The target is a DUF7674 domain-containing protein from Pseudonocardiaceae.

Target sequence: MADWRTRAASLLPELTAVVERESWSCHVFLTELWQLALDGHREDDRDLLTRVYGFAHWCFRQEQFLANAAVVSFYEHVFDEWELRDAVAPWLPTEVVDKVRPLWEWRWPQERLSEVDRLLSGSGTPGERAV

Starting nanobody, numbered sequentially along the chain: EVQLVESGGGLVQPGRSLTLSCAASGFTVFAYIMGWYRQAPGKQRELVAAIRSGYTKYADSVKGRFTISRDNAKNSIYLQMNSLRPEDTALYYCAAYDVIEDKTYWGQGTQVTVSS

In silico complex, binder last:
């Protein structure tokens, strides 16, 4: 298993207390990471968003446990604040969307799925954001 | 190393209740789409209930009678089956869906028989 704690503490000093508190589970850290991402979107803080989405994507590219945690504790939730959907969509890589979409499909109505599909048709790189 | 072990099946009379349990090992149940499926003789396997992050989904035939739940401390899911009917007779399977691997892990099943 990749050492996510050391990387998290280095990349996201804002969450150092969470890293120290959560000795066993990256899932809780990734849940807190999404709350920090909300702050970043609301403040239009591109530096923070780059670090947040960069860490989540790094987890996704690791072995199965970290990849699963990134999907279920972070990426599954990125459209929960529906009013932010335009700002969120450019940050989602296609490879991530392919893995998270089954989680959205069994809960969301078709209208929401269609709108998200529309928003994602133009995005493809982590770090880009719709303006 | 992923294992799912069902228990709690049996013979019950119509109108009675039964609780199925599924203990998981090799993964944590909260990180997967967990569910119960059933297969009656000569029928296709069908979804009964699924649970994900506090969201639940039920087959229309069991809504209001069955309840799926999850206990993270015991790494287990449950199916509470109330008001049982003869048509609920089936082999019940615990399942875990892994979105990363696009793969479903299955238990061996536990038999539920509802008859007078």
């Amino acid at each position: 298993m990749a050492d996510w704690r050391t990387r998290a503490a280095s990349l996201l000093p804002e969450l150092t207390a969470v890293v120290e508190r959560e000795s066993w589970s990256c899932h809780v850290f990734l849940t807190e990471l999404w709350q920090l991402a909300l702050d970043g979107h609301r403040e239009d803080d591109r530096d923070l968003l780059t670090r947040v989405y960069g860490f989540a994507h790094w987890c996704f590219r690791q072995e199965q446990f970290l990849a699963n945690a990134a999907v279920v504790s972070f990426y599954e939730h990125v459209f929960d604040e529906w009013e932010l959907r335009d700002a969120v969509a450019p940050w989602l890589p296609t490879e991530v969307v392919d893995k998270v979409r089954p989680l959205w499909e069994w809960r969301w109505p078709q209208e929401r799925l269609s709108e998200v599909d529309r928003l994602l048709s133009g995005s493809g790189t982590p770090g880009e954001r719709a303006v | 190393e992923v294992q799912l072990v069902e228990s709690g099946g049996g013979l019950v009379q119509p109108g009675r209740s039964l609780t199925l349990s599924c203990a998981a090992s090799g993964f944590t149940v909260f990180a997967y789409i967990m569910g119960w499926y059933r297969q009656a003789p000569g029928k296709q396997r069908e979804l009964v209930a699924a649970i994900r992050s506090g969201y639940t989904k039920y087959a229309d035939s069991v809504k209001g009678r069955f309840t799926i739940s999850r206990d993270n401390a015991k790494n287990s899911i449950y199916l509470q089956m109330n008001s049982l009917r003869p048509e609920d007779t089936a082999l019940y399977y615990c399942a875990a869906y892994d979105v990363i691997e696009d793969k479903t892990y299955w238990g061996q099943g536990t038999q539920v028989t509802v008859s007078s």

All structures and outcomes here are computed predictions, not measurements.

## Design 1: I51M/Y97E

Binder I51 in CDR2 grazes target W106, while Y97 in CDR3 has no steady contact. Following I51M/Y97E, the complex shows greatly impaired predicted binding. No reliable pose emerges, and the sparse original contacts do not explain why. The starting sequence remains the template.

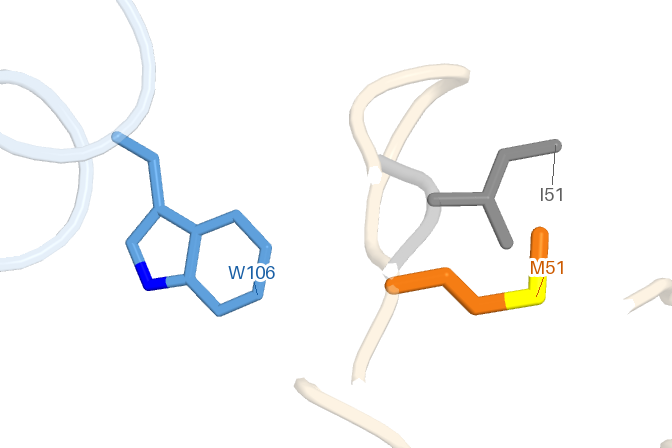
I51M beside target W106, with the old side chain gray, the new one orange and the target blue. Dashes in these pictures mark polar contacts in a single prediction; some don't hold up in repeat predictions, and the text doesn't count them.

## Design 2: A31V/Y55Q

Binder A31 in CDR1 lightly touches target H27, N68 and V72, and Y55 in CDR2 rests on target R107. Where A31V/Y55Q is made, predicted affinity falls, so neither is kept. The binder cannot be placed confidently. Crowding at 31 or loss of the ring at 55 could be responsible.

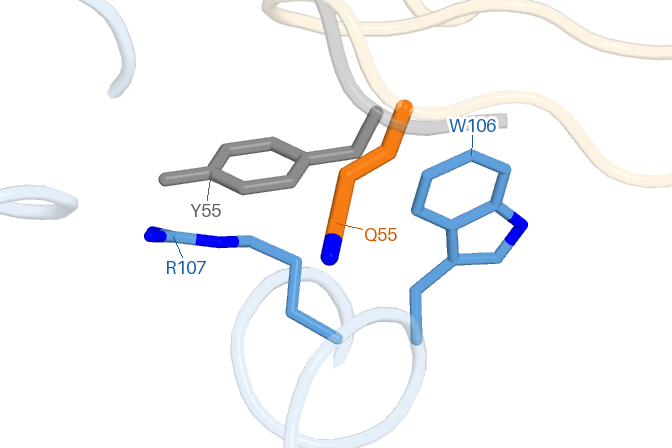
Y55Q with target W106 and R107.

## Design 3: Y32Q/I100H

Binder Y32 in CDR1 hydrogen-bonds to target Q64. I100 in CDR3 lies against target A67, N68 and K99, its backbone bonding to K99. When Y32Q/I100H is introduced, the modelled complex is much weaker, and the template stands. The pose is uncertain, perhaps because these sites prefer more hydrophobic side chains.

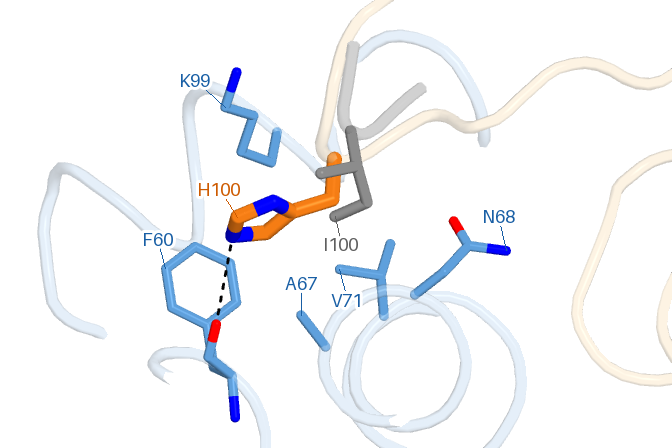
I100H with target F60, A67, N68, V71 and K99.

## Design 4: S53K/K57Y

In CDR2, binder S53 skims target E76 and K57 leans on target W106. The predicted effect of S53K/K57Y on binding is strongly negative, and both are dropped. No dependable pose results. Lysine may be too long for position 53 despite the nearby acid, or tyrosine may fit poorly at 57.

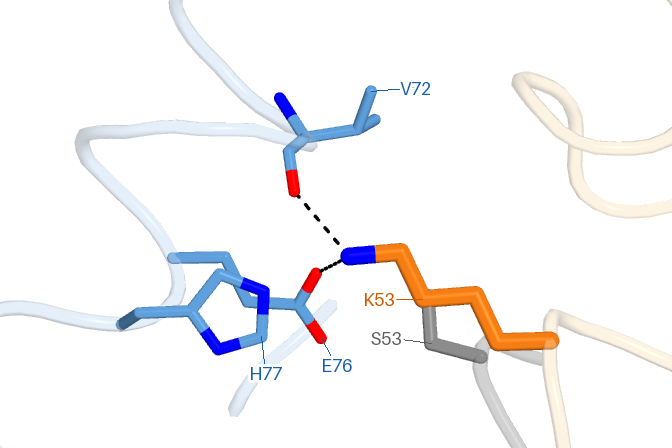
S53K with target V72, E76 and H77.

## Design 5: I33P/E101L

Binder I33 in CDR1 contacts target L103 and W106, while E101 in CDR3 just reaches target Q64. The I33P/E101L change increases predicted affinity and gives the new template.

P33 meets target V72, and L101 settles against Q64. Binder A31 gains packing with target H27, while binder R52 packs against E76 and hydrogen-bonds to the L103 backbone. The loops may seat better, though neither substitution can be credited alone.

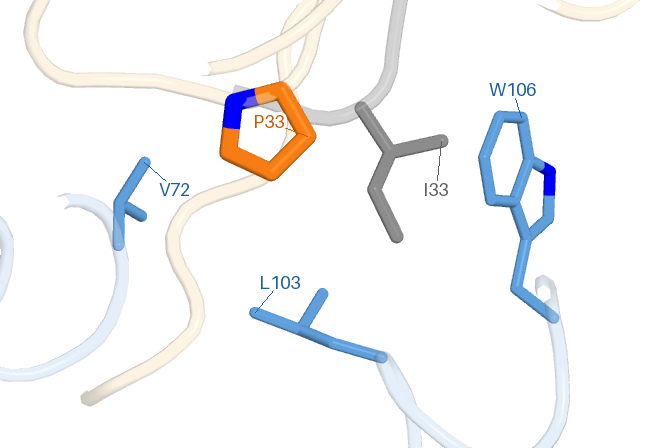
I33P with target V72, L103 and W106.

## Design 6: T28P/Y55W

Binder T28 in CDR1 rests on target F65. Y55 now lies against target E76, H77, W106 and R107, with hydrogen bonds to H77, D80 and R107. The T28P/Y55W form is predicted to grip the target more tightly and becomes the template.

P28 stays on F65, and W55 covers W106 and R107 without tyrosine's hydrogen bonds. Binder F27 gains target F65, F30 gains C26, and A31 shifts from H27 to N68. Binder R52 and L101 lose their packing with W106 and Q64, respectively. Better nonpolar burial plausibly outweighs the losses.

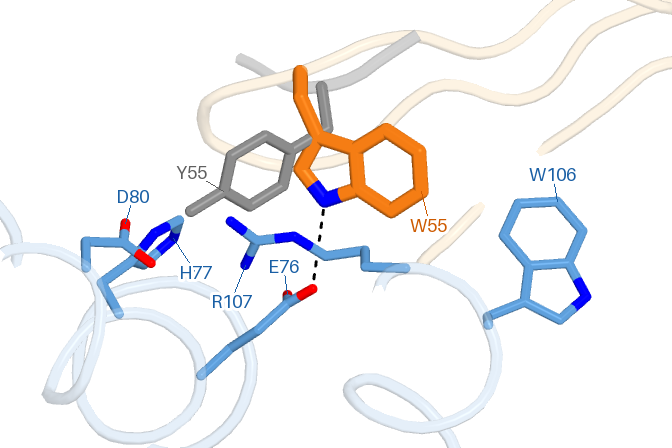
Y55W with target E76, H77, D80, W106 and R107.

## Design 7: D98L/I100P

In CDR3, binder D98 hydrogen-bonds to target Q64 and N68. I100 nestles against target F60, A67 and N68, its backbone still bonded to K99. Following D98L/I100P, computed binding is severely impaired, and the template stays.

No convincing pose is found. Leucine cannot make aspartate's side-chain hydrogen bonds, and proline constrains the backbone and removes its amide hydrogen, so either could unseat the loop.

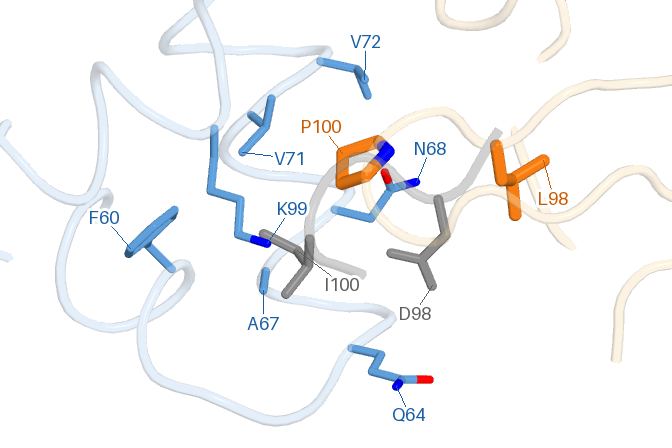
D98L/I100P with target F60, Q64, A67, N68 and K99.

## Design 8: R52G/D102E

Binder R52 in CDR2 forms a salt bridge with target E76 and contacts L103, bonding to its backbone, but sits near the positive target R107. D102 in CDR3 has no lasting contact. Where R52G/D102E is made, predicted affinity climbs, and both carry forward.

G52 has no stable partner, while E102 forms a salt bridge with target K99. The gain might reflect relief of repulsion and crowding at 52, the new charge pair, or both.

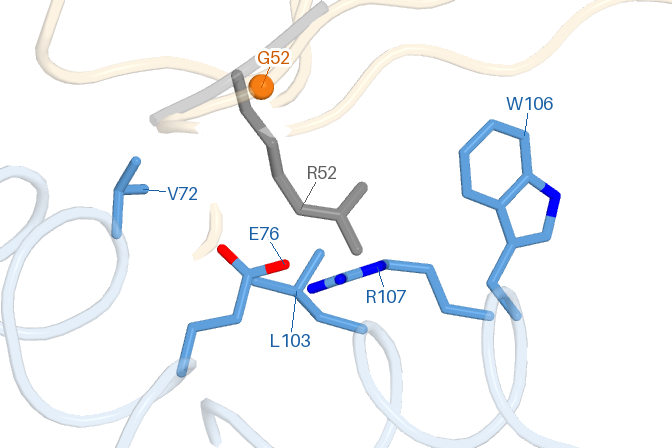
R52G with target E76, L103 and R107.

## Design 9: G26S/D98Y

Binder G26 in CDR1 brushes target F65, and D98 hydrogen-bonds to target N68. When G26S/D98Y is introduced, the modelled complex is far weaker, so neither is adopted.

S26 makes no steady contact. Y98 lies against target Q64 and N68 and bonds to the backbones of Q64 and F65, while binder Y97 gains target P102. However, binder F27 and P28 lose F65, and F30 loses C26, suggesting that one or both substitutions displace CDR1.

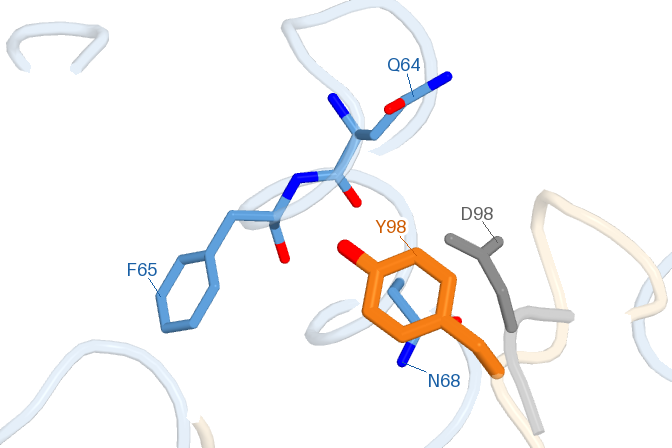
D98Y with target Q64, F65 and N68.

## Design 10: L101E/E102D

Both substitutions restore starting residues. Binder L101 only grazes target Q64, whereas E102 pairs with target K99. The predicted effect of L101E/E102D on binding is roughly neutral, and the template is retained. Neither restored residue holds a contact, which suggests the salt bridge contributes little.

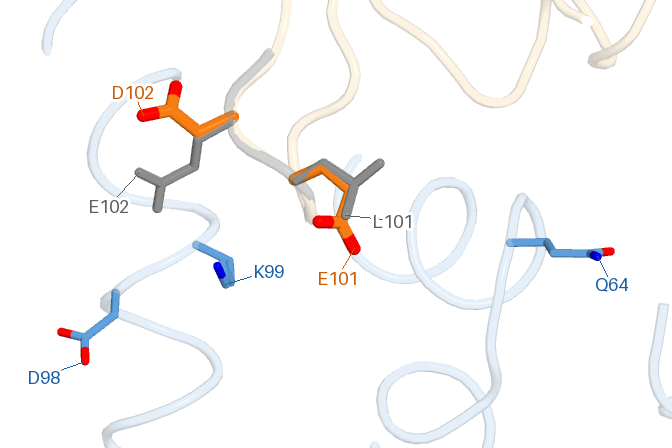
L101E/E102D with target Q64, D98 and K99.

## Design 11: P33E/E102A

Binder P33 sits against target V72 and L103, and E102 bridges to target K99. The P33E/E102A change does not appreciably alter predicted affinity and is not kept.

E33 retains both contacts despite approaching the negative target E76. The salt bridge disappears, as does a hydrogen bond from binder Y32 to target N68. Glutamate's methylene groups may supply enough packing at 33.

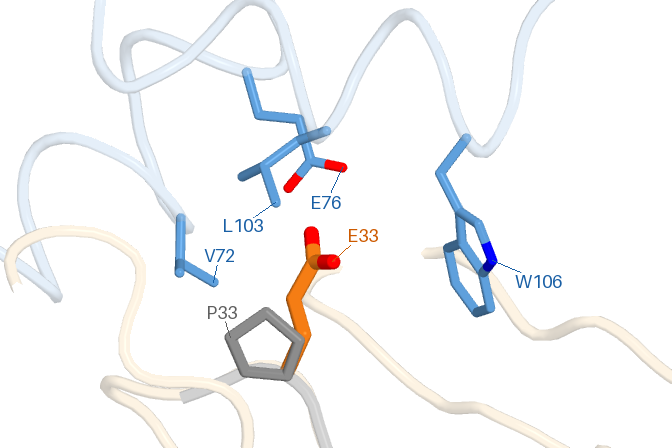
P33E with target V72, E76, L103 and W106.

## Design 12: A50T/S53T

In CDR2, binder A50 contacts target W106, while S53 touches target V72 and bonds through its backbone to H77. The A50T/S53T form is expected to grip about as tightly, leaving the template unchanged.

T50 makes only glancing contact with W106. T53 keeps the H77 bond and adds one to the V72 backbone. These modest changes may cancel, or each may matter little.

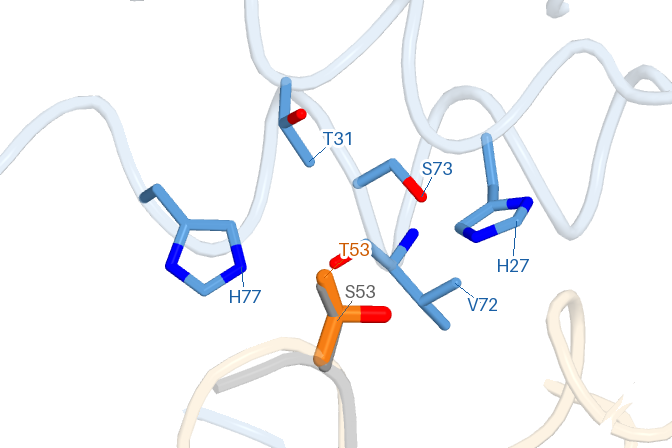
S53T with target V72, S73 and H77.

## Design 13: V29I/P33V

In CDR1, binder V29 has no consistent contact, and P33 rests on target V72 and L103. Following V29I/P33V, the complex shows improved predicted binding, and this becomes the template.

I29 also lacks a steady partner, V33 keeps only L103, and binder Y32 loses its bond to target N68. The contacts do not explain the gain, which might come from loop shape.

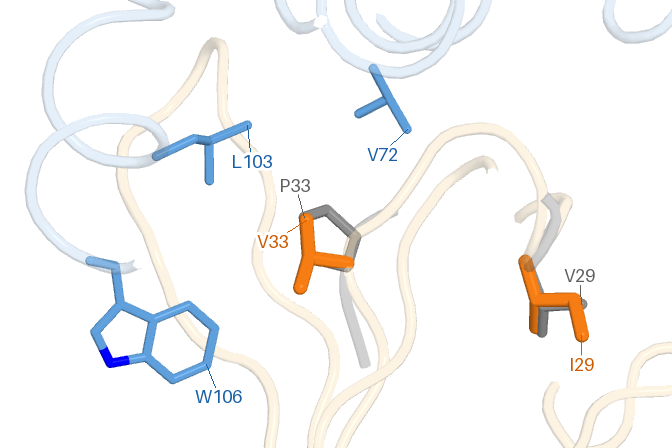
V29I/P33V with target V72, L103 and W106.

## Design 14: W55D/V99D

Binder W55 spans target E76, W106 and R107 and hydrogen-bonds to E76. V99 in CDR3 sits among target N68, V71, V72 and L103, its backbone bonded to N68. Where W55D/V99D is made, predicted affinity drops steeply, and both are discarded.

The binder has no reliable placement. Likely costs are burying a charge at 99 and replacing a large ring with an acid beside target E76.

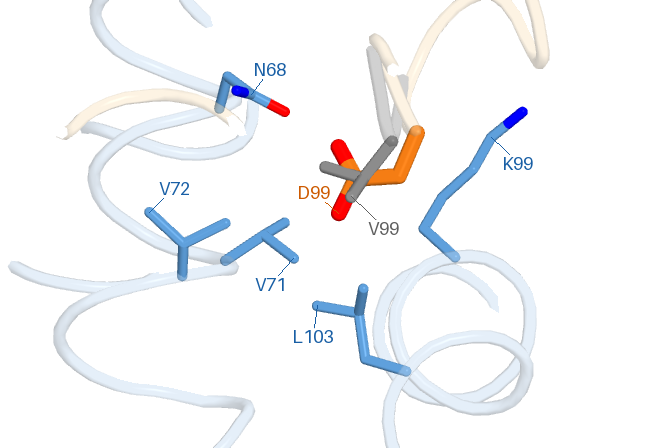
V99D with target N68, V71, V72 and L103.

## Design 15: F30L/W55N

Binder F30 in CDR1 covers target M1, S25, C26 and H27, and W55 again engages target E76, W106 and R107. When F30L/W55N is introduced, the modelled complex is much weaker, and the template holds.

L30 retains only H27, adding a bond from its own backbone. N55 still bonds to E76 and touches W106 and R107. Both smaller side chains probably bury less surface than the rings did.

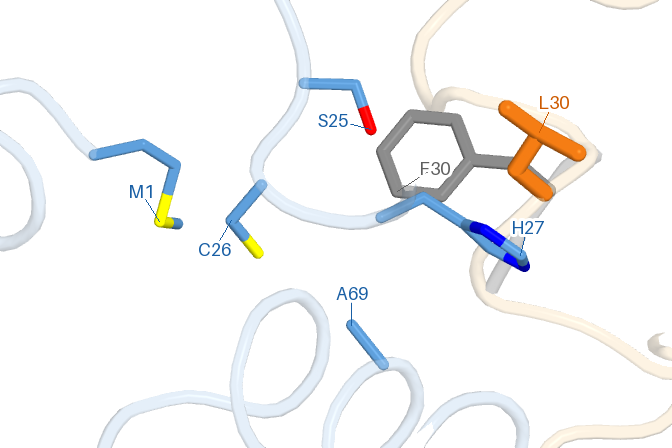
F30L with target M1, S25, C26 and H27.

## The final design and what the target favors

Design 13 is the best overall, carrying T28P/V29I/I33V/R52G/Y55W/E101L/D102E. Its predicted binding is far better than the starting nanobody's, and its interface is modelled with confidence.

Final sequence: EVQLVESGGGLVQPGRSLTLSCAASGFPIFAYVMGWYRQAPGKQRELVAAIGSGWTKYADSVKGRFTISRDNAKNSIYLQMNSLRPEDTALYYCAAYDVILEKTYWGQGTQVTVSS

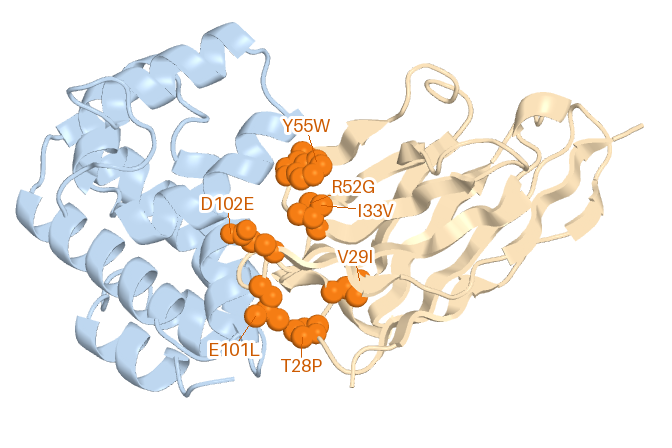
The final complex, with the target pale blue, the binder pale orange and side chains that differ from the start as orange spheres.

Substitutions come in pairs, so preferences at single positions are inferences. In CDR3, the predictions favor a small hydrogen-bonding residue, D98, facing target Q64 and N68. Branched hydrophobic residues follow: V99 against target V71, V72 and L103, and I100 against F60 and A67, with its backbone free to bond to K99.

In CDR1, they favor binder F27, P28 and Y32 around target F65, and an aromatic F30 over target S25 to H27. Position 33 accepts varied side chains, with valine in the best design. In CDR2, they favor small residues at 50, 52 and 53, a large aromatic at 55 against target W106 and R107, and K57 alongside W106. Salt bridges from binder positions 52 and 102 appear dispensable.

The predictions disfavor designs with bulk at 98, charge at 99, proline or histidine at 100, or loss of the rings at 30, 32 and 55. They also argue against S53K/K57Y and I51M/Y97E, the latter a reminder that residues with little target contact are not necessarily free to change.